A surface made largely of loops, where tyrosines and asparagines lie among charged side chains, poses a mixed problem for a binder. Rings need nonpolar cover, while amides and backbone groups need hydrogen-bond partners to replace the water they lose. The surface here belongs to an SGNH/GDSL hydrolase family protein from Chryseotalea sanaruensis, and the binder is a 94-residue minibinder. Every structure and every effect on binding described here is computed, not measured.

Target sequence: MQIACAKEAAVPEQKESSSRVSESGHFGNDSTYAEPIVRILFVGNSLTYTNNLPAMVQAIGVNNDIKIETEMLAYPNYALEDHWRDEKFQKLMNEKYFNYVIIQQGPSSQQEGRDMLFDYGDRFKIVCDEKGARLVFFMVWPSRANYQTFAGVIQNYRDASVQTESMLCPVGEAWKSYIDSTQDFSYYGADGFHPSINGSQIAAQMIYNTIFSN

Starting binder sequence: MSDDDYTVEVKLEIKPTGDGPIPKVGHITMSNNAPPEVAQKAHALWMEMATERLAELFVAGEITLEDLRREYEDDDPELVERAEARIEELEAEQ

Structure prediction before any mutation:
Amino acid sequence: MQIACAKEAAVPEQKESSSRVSESGHFGNDSTYAEPIVRILFVGNSLTYTNNLPAMVQAIGVNNDIKIETEMLAYPNYALEDHWRDEKFQKLMNEKYFNYVIIQQGPSSQQEGRDMLFDYGDRFKIVCDEKGARLVFFMVWPSRANYQTFAGVIQNYRDASVQTESMLCPVGEAWKSYIDSTQDFSYYGADGFHPSINGSQIAAQMIYNTIFSN
Amino acid sequence: MSDDDYTVEVKLEIKPTGDGPIPKVGHITMSNNAPPEVAQKAHALWMEMATERLAELFVAGEITLEDLRREYEDDDPELVERAEARIEELEAEQ
């Protein structure tokens, strides 16, 4: 389902149940109650803040009558180690509650990036576990010029999510599958690395589906 | 604030990172209601500012091309390309 949803240009139909406890009466689970606010922290770099991806996820929530509040720690050229060392993530997690924490860094196709996803991903996971948040790895993509490294990006993000027992949103894998089958590179923006608006919209939909359709 | 109001801040900041004197250059922050094209413009402004600053640091002898590539090549290959081109321009002006 997640792969099929990512391959389509149209918004996929997904069902989720967010209401499951102590409703009085016998009207089934299709409730018009206001849902609790789902709070999502994004931690990343330009692949997160380009096109204001968190706002796109929030907008999908609006269209589905789910209240999502987002916050972003995303800075140019930050890897997970940079976020850890500047301590803004730890401070923010002590100050606010988040249901989900979405992390990404650069493409990480090589051993150095793999090691960082593992080591610092584990540090993020420990904090998330202590604070009752779910950690999600946002698998990104290499530049078009480095397209041949895609398999490494996919492997390293997937392996990191498995090793840390975390959720995975495999956006890069969905991009690659689509591009290989259609030869349509339009998820890449003009610079061949940062996402076009459509590229970000697909990522937002997949992040939403990972959280709400799982 | 109204539905049309938003804020964006682009800051140029020089911070040491890792085991070397490679600066991290800047932050972008924006409110949740910033339109996508505003985020694109903020990144472009950051790119322009960071390009100039990294080139200046190189000409001043504070970083090397190897430092620049090690820090930015994976995550911002366009920045490396732009900074190298700007370095050539600055050196030609001497």

In the starting model, the binder's second strand and first helix meet the target around Y49 to N52 and Y75 to P76. Binder loops and later helices reach target N77, Y78, D82 and F193. Each design is made from the current lead, the best design so far, and compared with it. Mutations always refer to the binder.

When you put K15P and A39K into the binder, predicted affinity for the target falls sharply. In the lead, loop residue K15 donates a hydrogen bond to target Y78, and A39, in the first helix, sits against target T50, N51 and N52. Proline cannot make that bond, and lysine brings a long, charged chain to a spot that a methyl group fills. Either could be responsible, and the variant cannot be placed on the target reliably enough to tell. Neither mutation is kept.

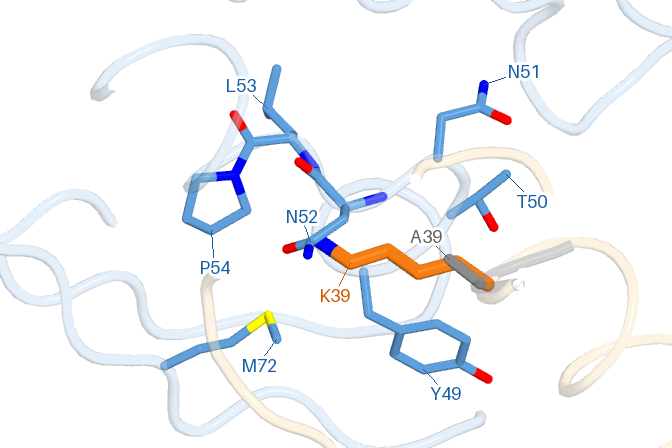
A39K near target T50, N51 and N52, with the variant laid onto the earlier pose; in the close-ups the old side chain is gray, the new one orange and target residues blue. Here and below, any dashes link polar atoms that lie close in one sampled model; the description keeps to bonds found in a majority of the models.

For the W46M variant, predicted affinity relative to the current lead falls. W46, in the first helix, rests against target P76, a familiar pairing in which the proline ring meets a broad aromatic face. Methionine is also hydrophobic, but narrow and flexible. The variant's placement is uncertain, so its contacts are unknown, but the loss suggests that hydrophobicity alone does not replace the indole. W46 stays.

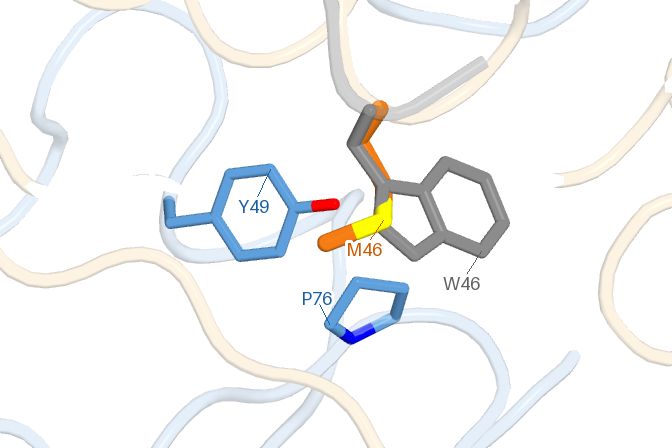
W46M with target Y49 and P76.

With K24S and Y72H, the interface is predicted to bind worse. Loop residue K24 forms a salt bridge with target D82, hydrogen-bonds to the backbone of target N77 and lies along target Y78. Serine is too short for these jobs and only grazes N77 and Y78. In the second helix, H72 keeps the tyrosine's contact with target N77 and adds a hydrogen bond to it, and the pose shifts. The lost lysine interactions are the likelier cost, though the pair is not separated. The lead is unchanged.

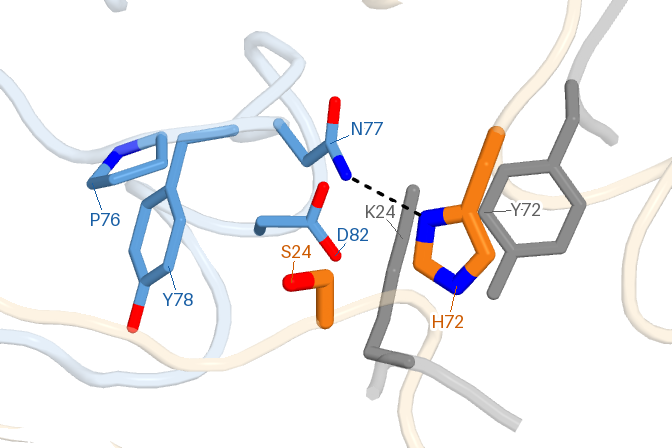
K24S and Y72H with target P76, N77, Y78 and D82.

When K15N goes into the binder, predicted affinity holds about level. Asparagine takes over the lysine's hydrogen bond to target Y78, while the pose shifts and binder D19 gains a salt bridge with target R85. A neutral polar group therefore seems to serve here, although the new salt bridge could be masking a small cost. With no clear gain, K15 remains.

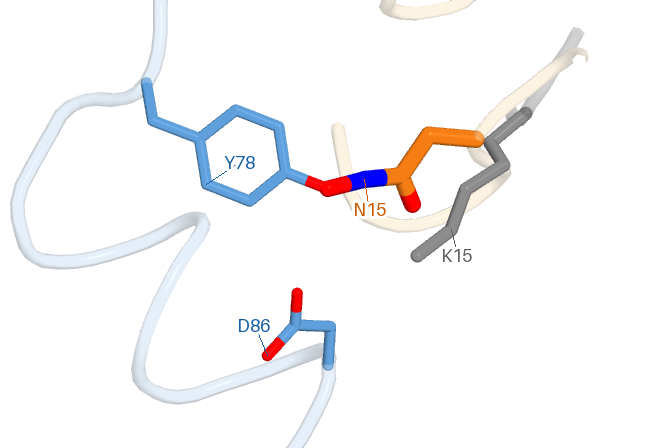
K15N with target Y78 and D86, the old binder laid onto the new pose.

For the variant with W46L and E71Q, predicted affinity drops far below that of the lead. Leucine replaces the flat ring against target P76 with a smaller, branched group. E71, in the second helix, only brushes target N77, and glutamine keeps its shape while removing its charge. No dependable model of the complex emerges. The methionine result points suspicion at position 46, but this pair cannot settle the matter, and it is dropped.

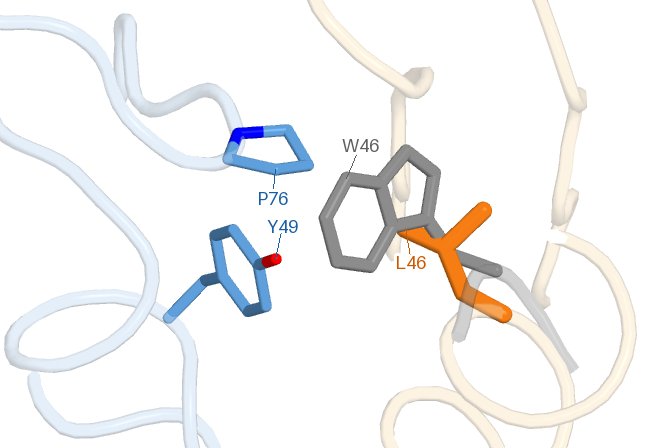
W46L with target Y49 and P76.

The design carrying H43L and Y72F is predicted to bind much worse. H43, in the first helix, hydrogen-bonds to target Y49 and touches both that ring and target H194. Leucine offers bulk without a donor or acceptor. Phenylalanine retains the ring that Y72 presents to target N77 but lacks its hydroxyl. Both mutations strip polar groups from the interface, and with the binding mode unresolved, neither can be singled out. Both are set aside.

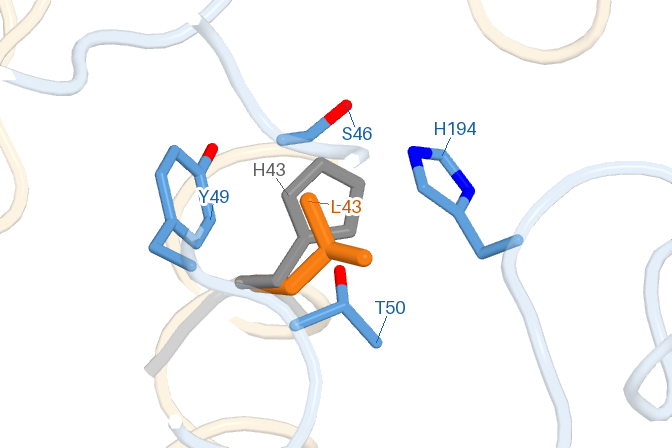
H43L with target S46, Y49, T50 and H194.

When you introduce H27E and M30I, both in the second strand, predicted affinity rises. E27 still lies against target Y75, as the histidine does, and its carboxylate adds a salt bridge with target K88. I30 trades the methionine's contact with target N52 for one with target Y49, and binder K24 loses its contact with target Y78. The new charge pair is an attractive explanation, but isoleucine, which suits strands well, may also contribute. This design becomes the lead.

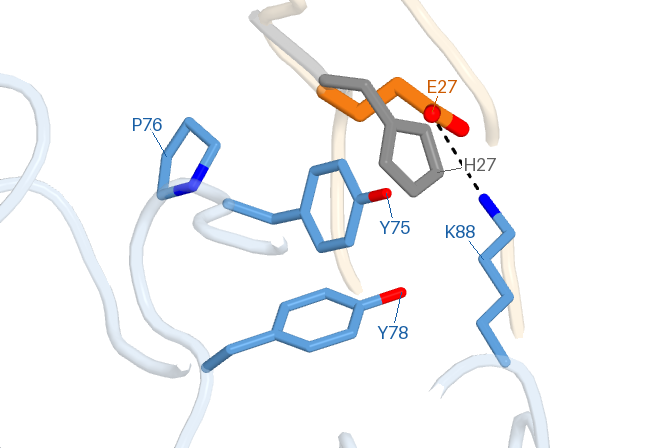
H27E with target Y75, P76, Y78 and K88.

For the variant with W46G and D76S, computed affinity falls steeply against the new lead. Glycine removes the whole side chain facing target P76 and tends to destabilize a helix. Serine shortens and neutralizes binder D76, a loop residue only loosely in touch with target S46 and N77. Again the complex cannot be modelled with confidence. D76S may share the blame, but every design that gives up W46 has lost ground, and the lead keeps both residues.

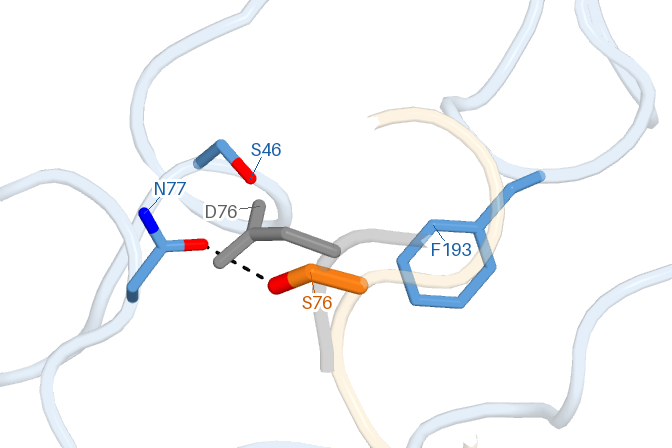
D76S with target S46, N77 and F193.

With K24H and Q40W, the modelled interface binds worse. H24 touches target N77, Y78 and D82 and hydrogen-bonds to D82, but the salt bridge and the bond to the N77 backbone are gone. In the first helix, W40 gives up the glutamine's hydrogen bond to target N51 and leans on target T50 and H194. Elsewhere, binder K15 loses its bond to target Y78, binder E71 comes close to the like-charged target D82, and binder D75 gains contacts with target N77 and G106. The added ring contacts apparently do not repay the polar losses, and the pair is not kept.

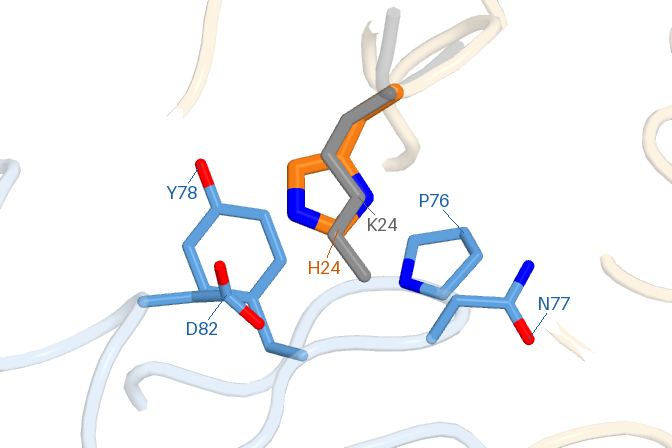
K24H with target P76, N77, Y78 and D82.

Put K11P into the binder, and predicted affinity stays about where it is. Position 11, in the first strand, has no lasting contact with the target as either lysine or proline. Proline often disrupts a strand by removing a backbone hydrogen-bond donor, but no such cost shows in this prediction. The lead retains K11.

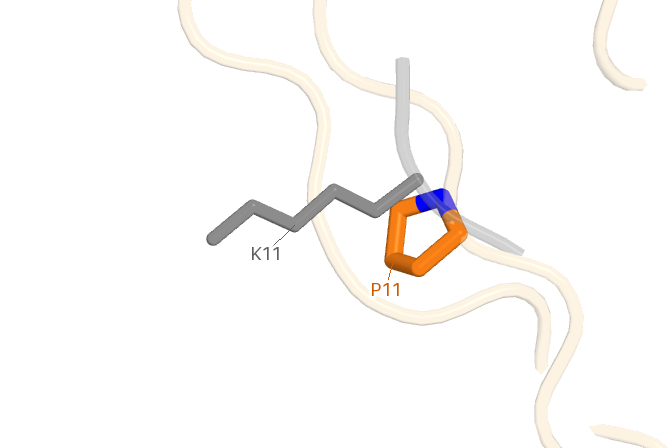
K11P, with no target residue close enough to be drawn.

For the variant with T17S and D75Y, predicted affinity relative to the lead rises. Binder D75, in the second helix, only skims target N77, G106, P107 and F193. The tyrosine settles against target N77, Y78, A79, Q105 and G106 and hydrogen-bonds to the G106 backbone, so it supplies both a broad surface and a polar anchor. S17, in a loop, merely grazes target R85. The pose shifts, bringing binder E27 near the like-charged target D86 and taking binder P36 off target M56. The contacts favor the tyrosine as the cause, though it is not tested alone, and both mutations enter the lead.

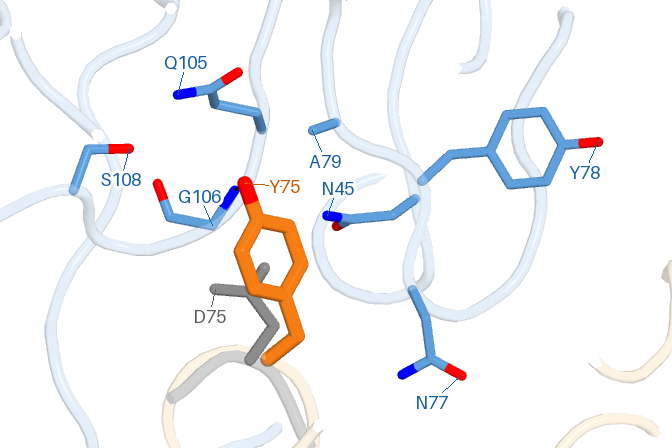
D75Y with target N77, Y78, A79, Q105 and G106.

The design with E9K and P36Y is predicted to bind much as the lead does. E9, in the first strand, has only a faint contact with target A4, and lysine makes no steady one. In the first helix, Y36 meets target N51 and I197, just as the proline does. The larger ring finds no new partner, which may be why it brings no benefit. Neither mutation is carried forward.

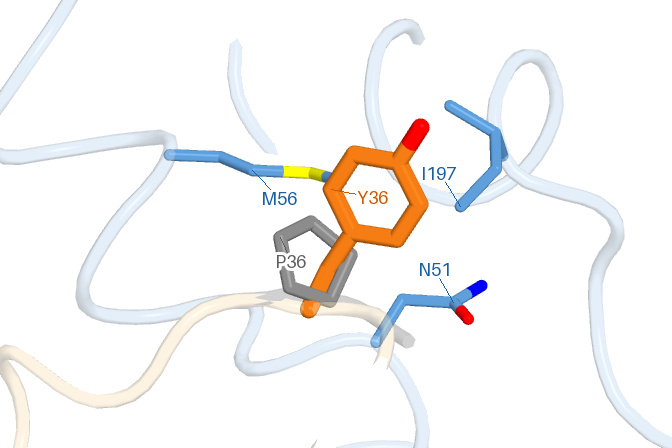
P36Y with target N51, M56 and I197.

When you put P77D into the binder, predicted affinity falls. Binder P77, in the third helix, lies against target F193, another pairing of proline with an aromatic ring. Aspartate leaves that ring and barely reaches target S143, A145 and N146. Binder Y75 also rearranges, losing its bond to the target G106 backbone while gaining one to target S46 and contacts with N45 and F193. Proline may thus both cover F193 and help hold the nearby tyrosine in place. It stays.

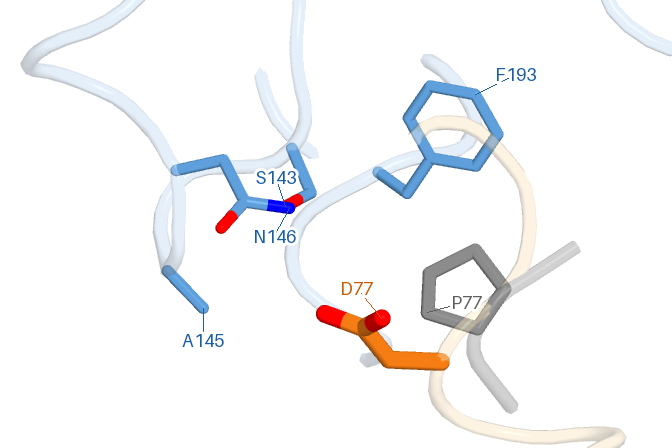
P77D with target S143, A145, N146 and F193.

For the variant with D5L and E9I, computed affinity stays roughly level. D5, in a loop near the binder's N-terminus, touches target A10, V11 and P12, and E9 brushes target A4. Neither replacement holds a contact, while binder P36 regains target M56. The target's N-terminal stretch appears to contribute little, and the lead is unchanged.

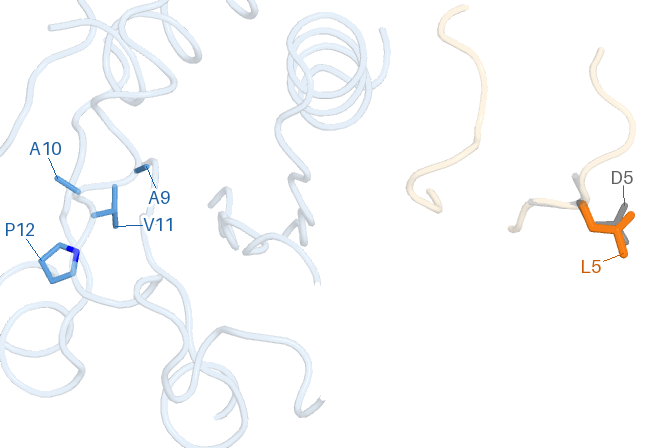
D5L with target A9, A10, V11 and P12.

With S31Y and Y75L, the interface is predicted to bind worse. Loop residue S31 makes a backbone hydrogen bond to target N52, whereas Y31 has no stable contact. L75 touches target N45, L47, N77 and F193, but abandons the tyrosine's seat by Y78, A79 and Q105 and its bond to the G106 backbone. Binder I30 picks up target M72. Each mutation costs a hydrogen bond, so either may account for the decline, and neither is kept.

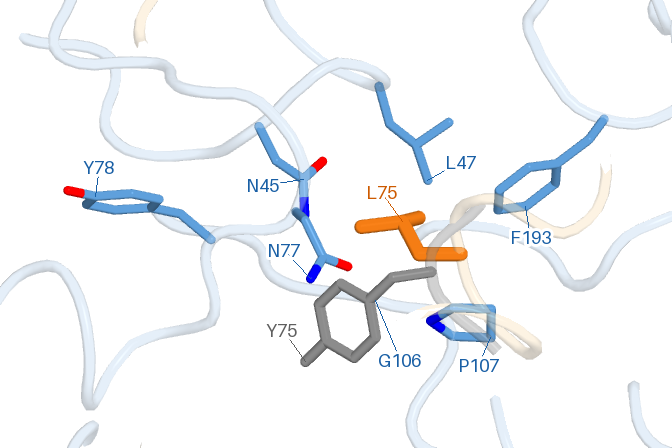
Y75L with target N45, L47, N77, Y78, G106 and F193.

When E71Q goes in alone, predicted affinity rises. Neither side chain has a steady target contact in this setting, and the only new feature, binder D19 approaching target D82, pairs like charges. The contacts do not explain the gain, though removing a negative charge may ease longer-range repulsion from the target's acidic residues. The result also suggests that W46L drove the earlier loss when the two were combined, albeit on a different lead. Q71 is adopted.

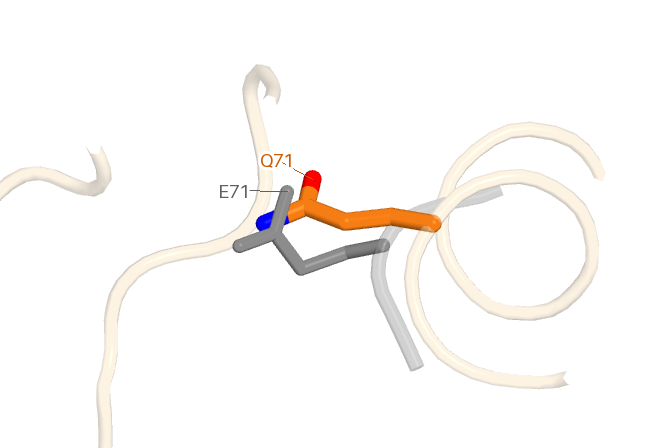
E71Q, with no target residue close enough to be drawn.

For the variant with A34T and D76E, predicted affinity rises above that of the lead. Loop residue T34 keeps the alanine's backbone hydrogen bond to target N52. Binder D76 only skirts target N77, F193 and H194, whereas glutamate, one methylene longer, hydrogen-bonds to target S46 and H194. Binder I30 also moves from target Y49 to N52 and M72, and binder E27 is no longer close to target D86. The glutamate's extra reach is a plausible cause, though A34T cannot be excluded. Both mutations join the lead.

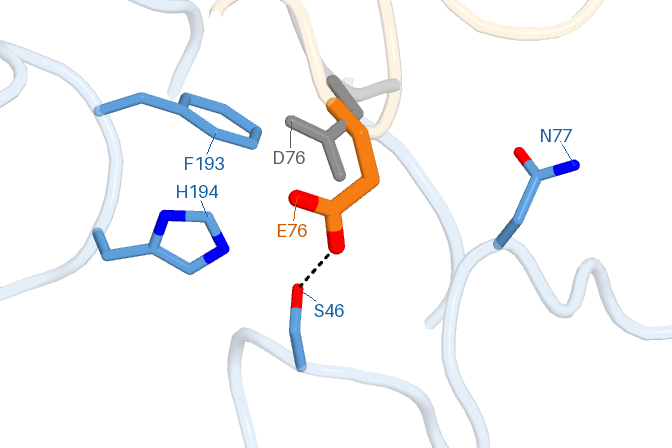
D76E with target S46, N77, F193 and H194.

The design with K11P and E27Y is predicted to bind far worse. P11 again stays clear of the target. Y27 keeps the contact with target Y75 but cannot form the salt bridge with target K88, and new contacts from binder K15 to target D86 and from binder I30 to target Y49 do not compensate. Since K11P alone makes little difference on an earlier lead, E27Y is the probable cause, in keeping with a role for the acid at this position. The pair is dropped.

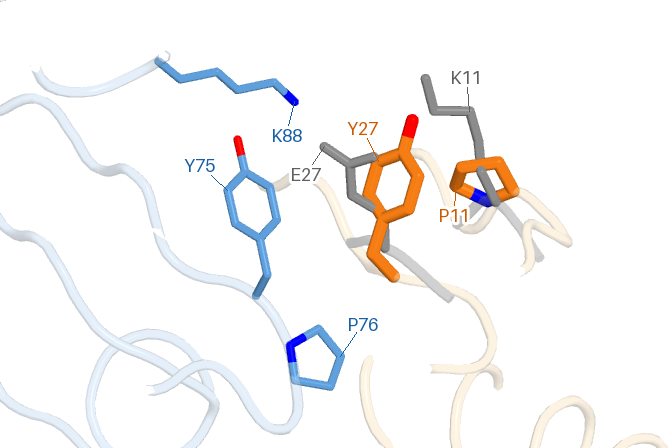
E27Y and K11P, with target Y75, P76 and K88.

The best design overall is the lead completed by A34T and D76E, which also carries T17S, H27E, M30I, E71Q and D75Y. It is predicted to bind far better than the starting design, and its interface is modelled with confidence.

Final binder sequence: MSDDDYTVEVKLEIKPSGDGPIPKVGEITISNNTPPEVAQKAHALWMEMATERLAELFVAGEITLEDLRRQYEDYEPELVERAEARIEELEAEQ

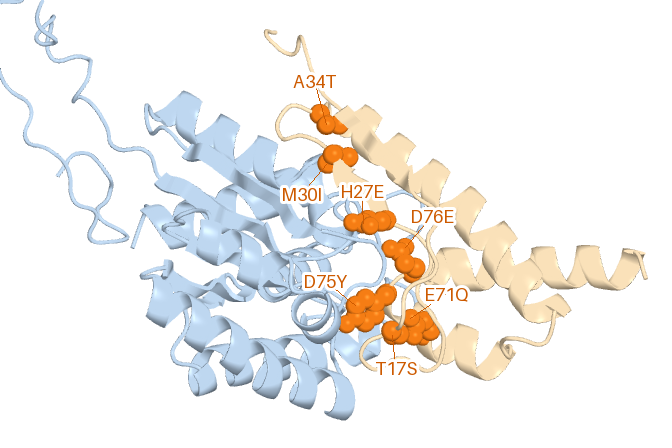
The final complex, with the target pale blue, the binder pale orange and the side chains that differ from the start as orange spheres.

For this target, the predictions favor rings matched to rings, surrounded by polar groups long enough to reach their partners. The most direct evidence supports tryptophan at binder position 46 against target P76, proline at 77 against target F193, and glutamine over glutamate at 71. Paired mutations point to lysine at 24 for target D82 and the N77 backbone, glutamate at 27 for target K88, tyrosine at 75 for the patch around target G106, and glutamate at 76 for target S46 and H194. More tentatively, they favor keeping a small residue at 39, a hydrogen-bonding side chain at 15, and Q40 and H43 for target N51 and Y49.

The predictions argue against shrinking W46, putting an acid at 77, or trading salt bridges and hydrogen bonds for nonpolar bulk. The changes tried at binder positions 5, 9, 11 and 36 offer little. Binder D19 still sits near target E81, D82 and E112, binder E78 near target D191, and binder K15 near target K88, and whether relieving these like-charge pairings would improve predicted binding remains open.